# Reading the interface of a minibinder for proline reductase

The target is a bacterial proline reductase.

Target sequence: MERWVEKAAPWKVEGIPWAPVTKPVKDCKIAIVTTAGVHLKSQKPFDMHDPHGDPTYREIPKDTSKEELIITHDYYDHKDADKDINVVFPIDRLKELKETGEIKDIAEINFGLMGHIDGGHIYTLINETAPEIAEKLRQQGVDAVLLTPG

Starting minibinder sequence: RSAMRRFAAALHFINGVDVDDDDESIADFPEPSPGRSLSVLKLPLPGGEFQVFAREVESDDQVTEALRDLLEQAQEALQ

Predicted structure:
Amino acid sequence: MERWVEKAAPWKVEGIPWAPVTKPVKDCKIAIVTTAGVHLKSQKPFDMHDPHGDPTYREIPKDTSKEELIITHDYYDHKDADKDINVVFPIDRLKELKETGEIKDIAEINFGLMGHIDGGHIYTLINETAPEIAEKLRQQGVDAVLLTPG
Amino acid sequence: RSAMRRFAAALHFINGVDVDDDDESIADFPEPSPGRSLSVLKLPLPGGEFQVFAREVESDDQVTEALRDLLEQAQEALQ
């Protein structure tokens, strides 16, 4: 019994229509998913004490001001990102592209993860965290995902 | 960096791409060069496949141009 093939099937089914990208990019809605440890200052920081990291995510509204964002990450030097979050969470740059008509829209809710995920947390990422993010992305009508690692 | 590859495998599930149990899909994501970050666009293609486009950036002033390049590549792949 192949756990991956059989248990992965639910997110491949046609519950919410997965629209093939047959339309121009200028008509696409884009979401940001960052593994750079970005979250709101008001949200619980990612767990830096667990030696296997943190497989959870935080929701980041597209209209969150940069002053409300912070990075919690134990694995990379984020001094440059601390000074300009757009390097790892380019929300302002996507807003500019929307204004010029180069994309249609930005997801209302975007997602941040710490990106340090080892051991048993890999199971959580694959079976719980990623499917949950996927459903929320599908509910928003997202056509493509911009991944920004740390 | 391996966390990024594992997250990419999970995103294959999100976008409806069948993930191979042998973890080959985890190795598909490029790693950034030292001192740089990476902007990566995952685009579902007609036929159910998924394409990854990547550009390295050193600072905020390069982000817009990198995104435009990624979007142009994505548009070309759709044609």

All structures and outcomes here are computed rather than measured, so the predictions may be mistaken.

## Design 1: A74V

With A74V, predicted affinity falls below that of the starting sequence, which remains the current lead. Ala74, in the binder's third helix, only grazes the target's Val25. With valine there, the binder cannot be placed on the target with confidence, so there are no new contacts to inspect. A branched side chain may crowd this spot, and valine generally suits a helix less well than alanine does.

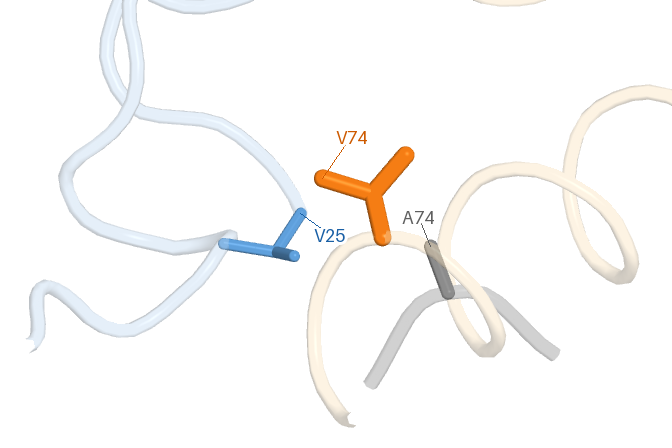
A74V beside target Val25, with the old side chain in gray, the new one in orange and the target residue in blue. Dashes in these pictures mark polar contacts in a single prediction; the text follows the consensus of the predictions, so the two can differ.

## Design 2: D60K

D60K scores below the current lead and is dropped. Binder Asp60, also in the third helix, sits among mixed charges: it forms a salt bridge with target Arg93 but lies against the negative target Asp84. The lysine variant yields no reliable binding geometry. Reversing the charge could relieve repulsion from Asp84, but it probably turns the attraction to Arg93 into a new repulsion.

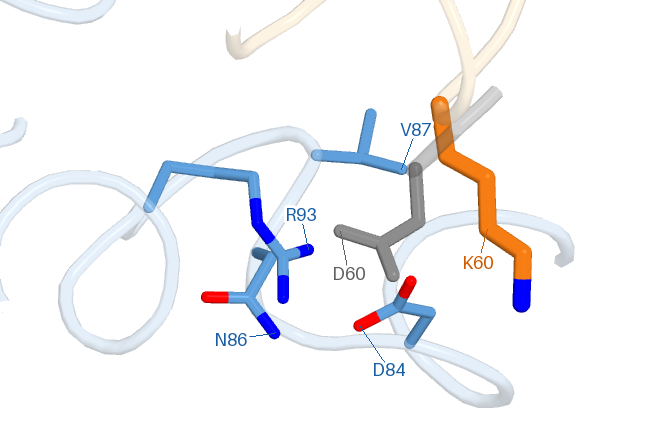
D60K with target Asp84, Asn86, Val87 and Arg93.

## Design 3: L43R

The L43R design is a poorer predicted binder than the current lead, so leucine stays. Leu43 belongs to the binder's first strand and rests against target Val21. Where the arginine variant would sit is uncertain. A likely cost is that a charged group, which prefers water, replaces one partner in a hydrophobic contact.

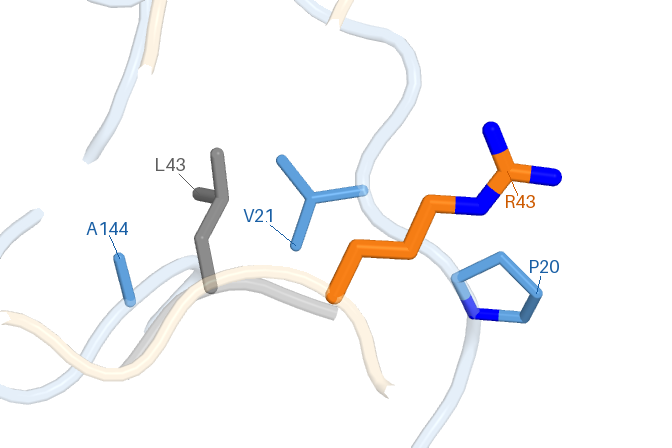
L43R with target Pro20, Val21 and Ala144.

## Design 4: D60E

D60E ranks about level with the current lead and is not adopted. Glutamate is longer than aspartate but behaves much the same, bridging to target Arg93 while staying close to the like charge of target Asp84. The binder shifts, and its Lys42 loses contact with target Leu147. Lengthening the acid seems to leave the balance of attraction and repulsion intact.

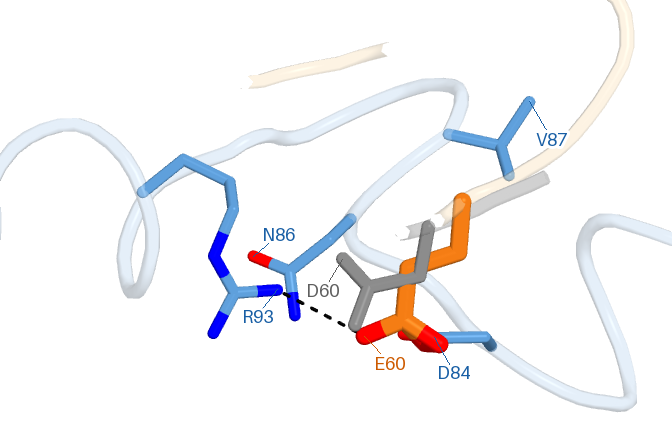
D60E with target Asp84, Asn86, Val87 and Arg93.

## Design 5: F13I

F13I leaves predicted affinity essentially unchanged, and the current lead stands. Phe13, in the binder's first helix, lies against target Trp11, whereas isoleucine finds no lasting partner. The binder again moves, separating its Lys42 from target Leu147. Since the aromatic contact disappears without an evident penalty, it probably contributes little.

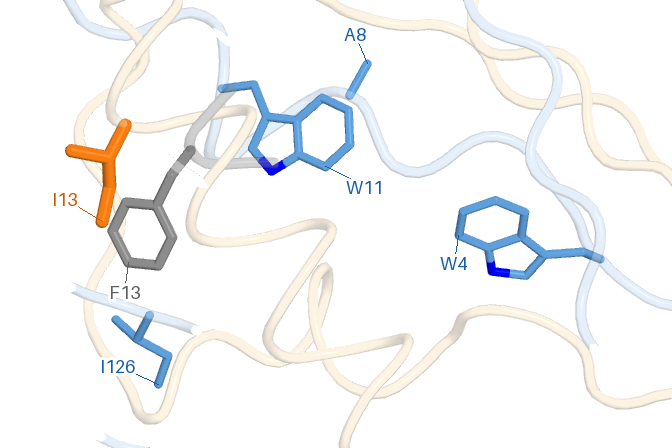
F13I with target Trp4, Ala8, Trp11 and Ile126.

## Design 6: G16D

The G16D design scores about the same as the current lead and is set aside. Position 16 lies in a binder loop, where neither glycine nor aspartate engages the target consistently. The binder settles differently, once more without the contact between its Lys42 and target Leu147. An added charge with no partner appears to make little difference here.

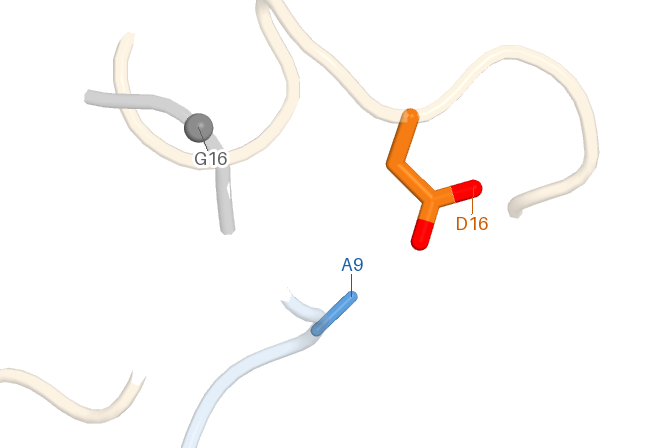
G16D with target Ala9, showing the old binder superimposed on the new pose.

## Design 7: F13R

Predicted affinity rises with F13R, and this design becomes the current lead. The binder gives up the contact between Phe13 and target Trp11, while the new arginine only brushes target Ile126. Binder Lys42 also parts from target Leu147.

These contacts do not explain the gain. Arginine may suit a partly exposed helix position better than the hydrophobic phenylalanine or isoleucine, which would also fit the neutral result of F13I.

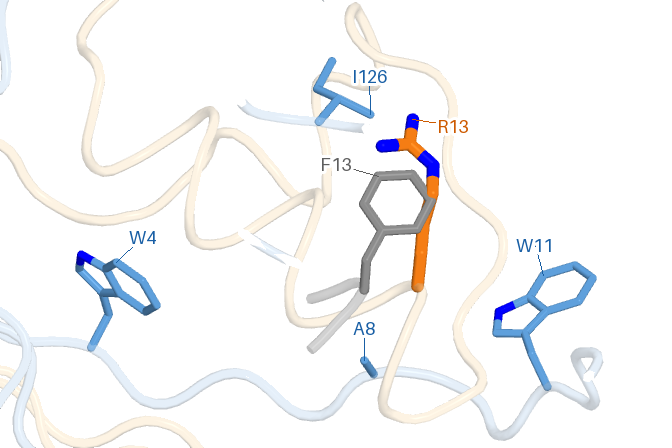
F13R with target Trp4, Ala8, Trp11 and Ile126.

## Design 8: L67Y

L67Y ranks far worse than the current lead and is rejected. From the binder's third helix, Leu67 nestles against target Arg93, Leu97 and Leu146. With tyrosine, no dependable model of the complex emerges. The site seems to fit a compact aliphatic side chain, and it may have neither room for a rigid ring nor a partner for the hydroxyl group.

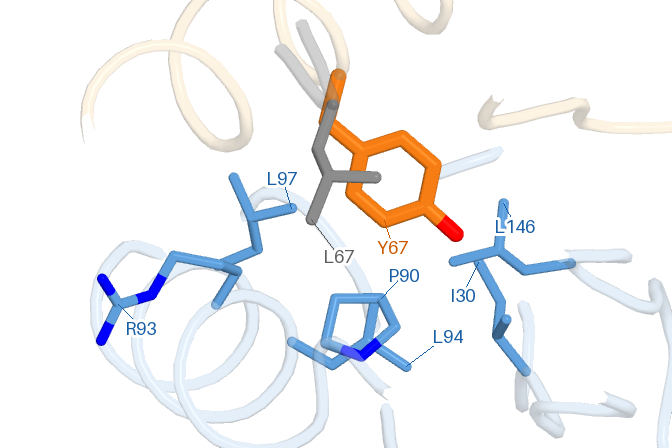
L67Y among target Ile30, Pro90, Arg93, Leu94, Leu97 and Leu146.

## Design 9: K42L

K42L gives a better predicted binder and joins F13R in the current lead. Lys42, in the binder's first strand, makes a backbone hydrogen bond with target Val145. Leucine keeps that bond and adds side-chain contact with target Leu147. Elsewhere, binder Met4 loses touch with target Thr35, and binder Phe29 with Leu147.

Backbone pairing between strands can survive a substitution, leaving the side chain free to match its surroundings. Here the gain plausibly comes from giving the hydrophobic Leu147 a nonpolar neighbor in place of a charged one.

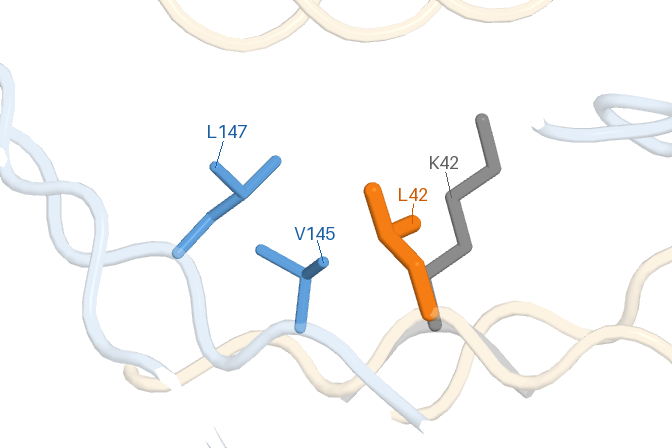
K42L with target Val145 and Leu147.

## Design 10: S37Y/L45R/D60A

The combination S37Y/L45R/D60A scores far above the current lead, and all three mutations are carried forward. In the binder's first strand, Ser37 hydrogen-bonds to the backbone of target Val87. Tyrosine instead hydrogen-bonds to target Asp80 and lies against that residue, Val87 and Val88. Further along the strand, position 45 only skims target Pro20, whether it holds leucine or arginine.

Binder Ala60 still touches target Asp84, shedding both the like-charge conflict and the salt bridge to target Arg93. The binder repositions: its Pro44 trades target Pro20 for Ala144, and its Leu67 leaves Arg93. The broader tyrosine contact and the relief of repulsion are both plausible contributors, but no mutation is tested alone, so none can take the credit.

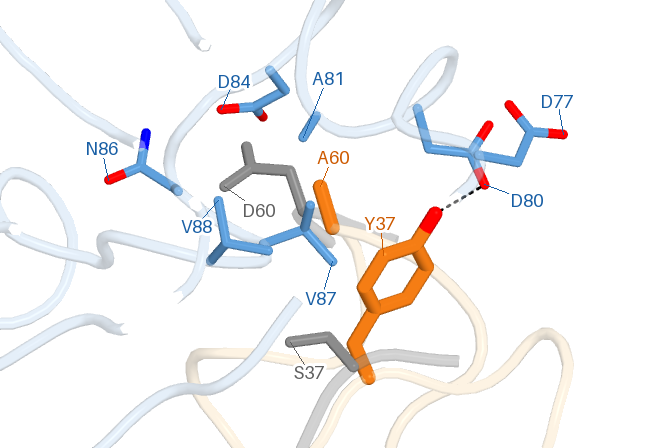
S37Y and D60A with nearby target residues, including Asp80, Asp84, Val87 and Val88.

## Design 11: R6K/I14L/L67K

With R6K/I14L/L67K, predicted affinity falls steeply, and the current lead is retained. In the binder's first helix, Arg6 reaches target Ile122, Leu125 and Ile126, while lysine keeps only Ile122. Leu14 preserves isoleucine's contact with target Ala134 and adds target Pro17. Binder Lys67 still meets target Pro90 and Leu146 but loses Leu97. As the binder moves, its Pro44 gains target Trp18 and its Pro32 loses target Pro149.

Placing a charge in the hydrophobic site around position 67 is a likely cause, especially given the sensitivity seen with L67Y. Still, the reduced packing at position 6 or the change at 14 could share the blame.

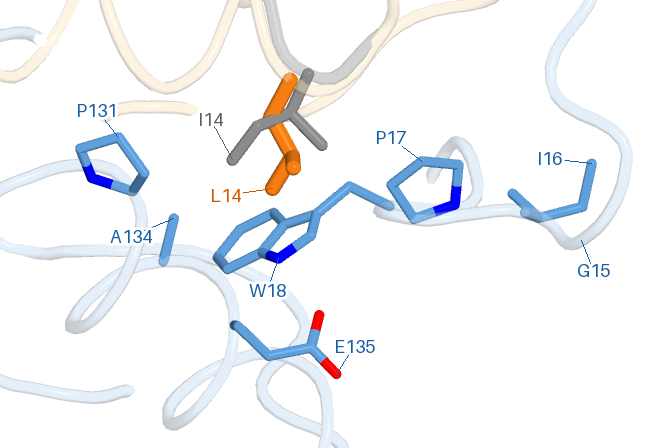
I14L with surrounding target residues, including Pro17, Trp18 and Ala134.

## Design 12: L42F

L42F ranks worse than the current lead, which keeps its leucine. Both residues make the backbone hydrogen bond to target Val145 and touch target Leu147. With phenylalanine the binder shifts, bringing its Pro44 against target Trp18. The contacts give no clear reason for the decline, though the ring may fit less comfortably. Together with K42L, this suggests that shape matters here as well as hydrophobicity.

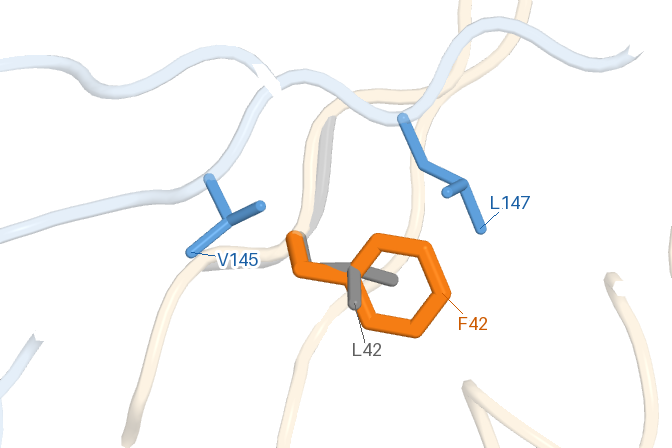
L42F with target Val145 and Leu147.

## Design 13: R1K

R1K makes no appreciable difference to predicted affinity and is not kept. Neither arginine nor lysine at the binder's N-terminus holds a steady contact with the target. Binder Arg13 picks up target Trp11 and binder Ile14 picks up target Val13, a reminder that extra contacts in a model need not improve its rank.

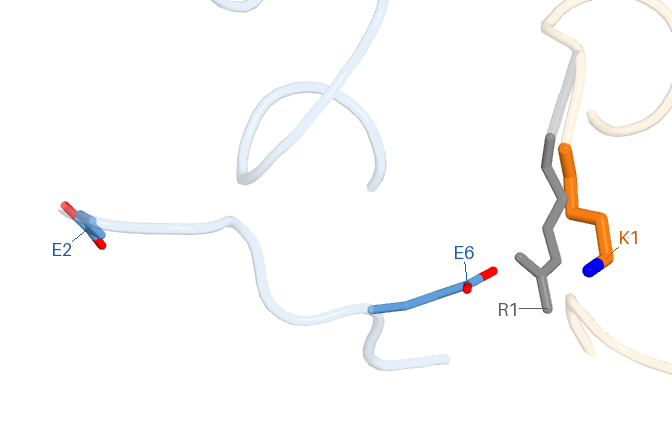
R1K with target Glu2 and Glu6.

## Design 14: I14A

The I14A design scores on a par with the current lead, and isoleucine is retained. Binder Ile14 sits against target Ala134, whereas alanine makes only glancing contact with the target loop at Gly15, Ile16 and Pro17. Binder Leu11 also loses target Trp18. Trimming a side chain to alanine reveals how much its bulk matters, and here the bulk appears dispensable.

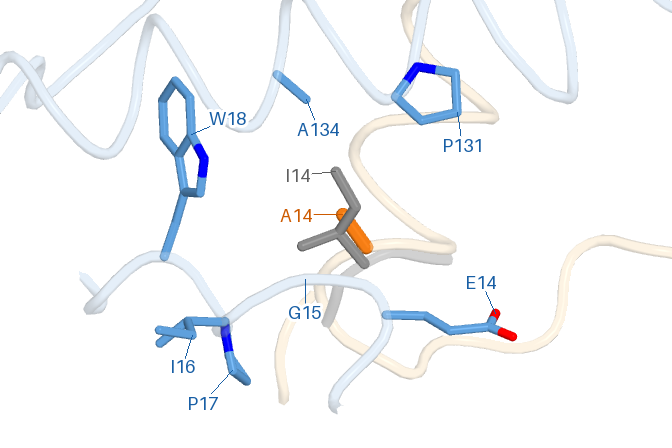
I14A with target residues including Gly15, Ile16, Pro17 and Ala134.

## Design 15: R1H

With R1H, predicted affinity holds steady, so the current lead is unchanged. Histidine, like arginine, finds no stable target partner from the start of the binder chain. Unlike lysine, it is mostly uncharged at neutral pH, which suggests that even the positive charge is unnecessary at this position.

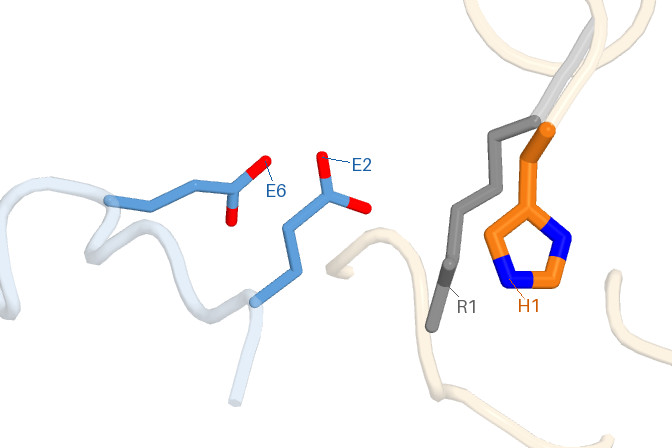
R1H with target Glu2 and Glu6.

## Design 16: R68P

R68P ranks alongside the current lead and does not replace it. Arg68, in the binder's third helix, leans on target Leu97 and forms a salt bridge with target Glu102. Proline scarcely reaches either. Meanwhile, binder Arg13 gains contact with target Val13, binder Ala60 with target Val87, and binder Leu71 with Leu97.

These additions may offset the lost salt bridge. Because proline lacks the backbone hydrogen-bond donor that a helix relies on, its apparent tolerance here deserves caution.

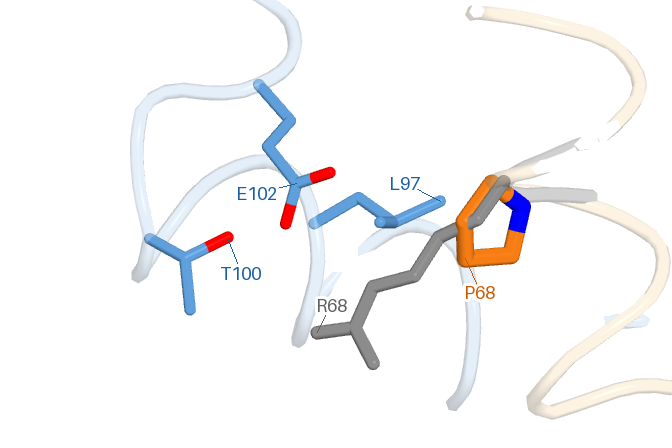
R68P with target Leu97, Thr100 and Glu102.

## What the predictions favor

The best design overall is design 10, which carries F13R/S37Y/K42L/L45R/D60A. It is a far better predicted binder than the starting sequence, and its interface is modelled with confidence.

Final sequence: RSAMRRFAAALHRINGVDVDDDDESIADFPEPSPGRYLSVLLLPRPGGEFQVFAREVESADQVTEALRDLLEQAQEALQ

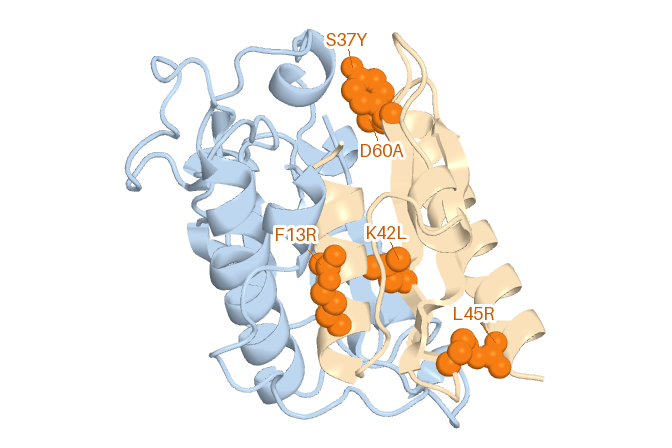
The whole final complex, with the target in pale blue, the binder in pale orange and the side chains that differ from the start as orange spheres.

The predictions favor a binder strand that pairs with the target's own, through backbone hydrogen bonds from binder Val40 and Leu42 to target Leu147 and Val145. Leucine is preferred to lysine or phenylalanine at position 42, and to arginine at position 43, beside target Val21.

Binder helices supply further, largely hydrophobic packing. In the first, Phe7 meets target Val33, Ala130, Ile133 and Leu147, and Leu11 meets target Trp18 and Ala134, although neither position is varied here. In the third, Leu67 fits against target Pro90, Leu97 and Leu146 and appears to need a medium-sized aliphatic side chain, while position 74 does better with alanine than valine.

Near the target's acidic Asp80 and Asp84, the favored binder has tyrosine at 37 and a small neutral residue at 60, a pairing assessed only together with Arg45. Arginine is preferred at binder position 13 despite making little contact, and positions 1, 14, 16 and 68 tolerate the single mutations tried. The changes to avoid, by these predictions, are a positive charge at 42, 43, 60 and probably 67, and extra bulk at 42, 67 or 74.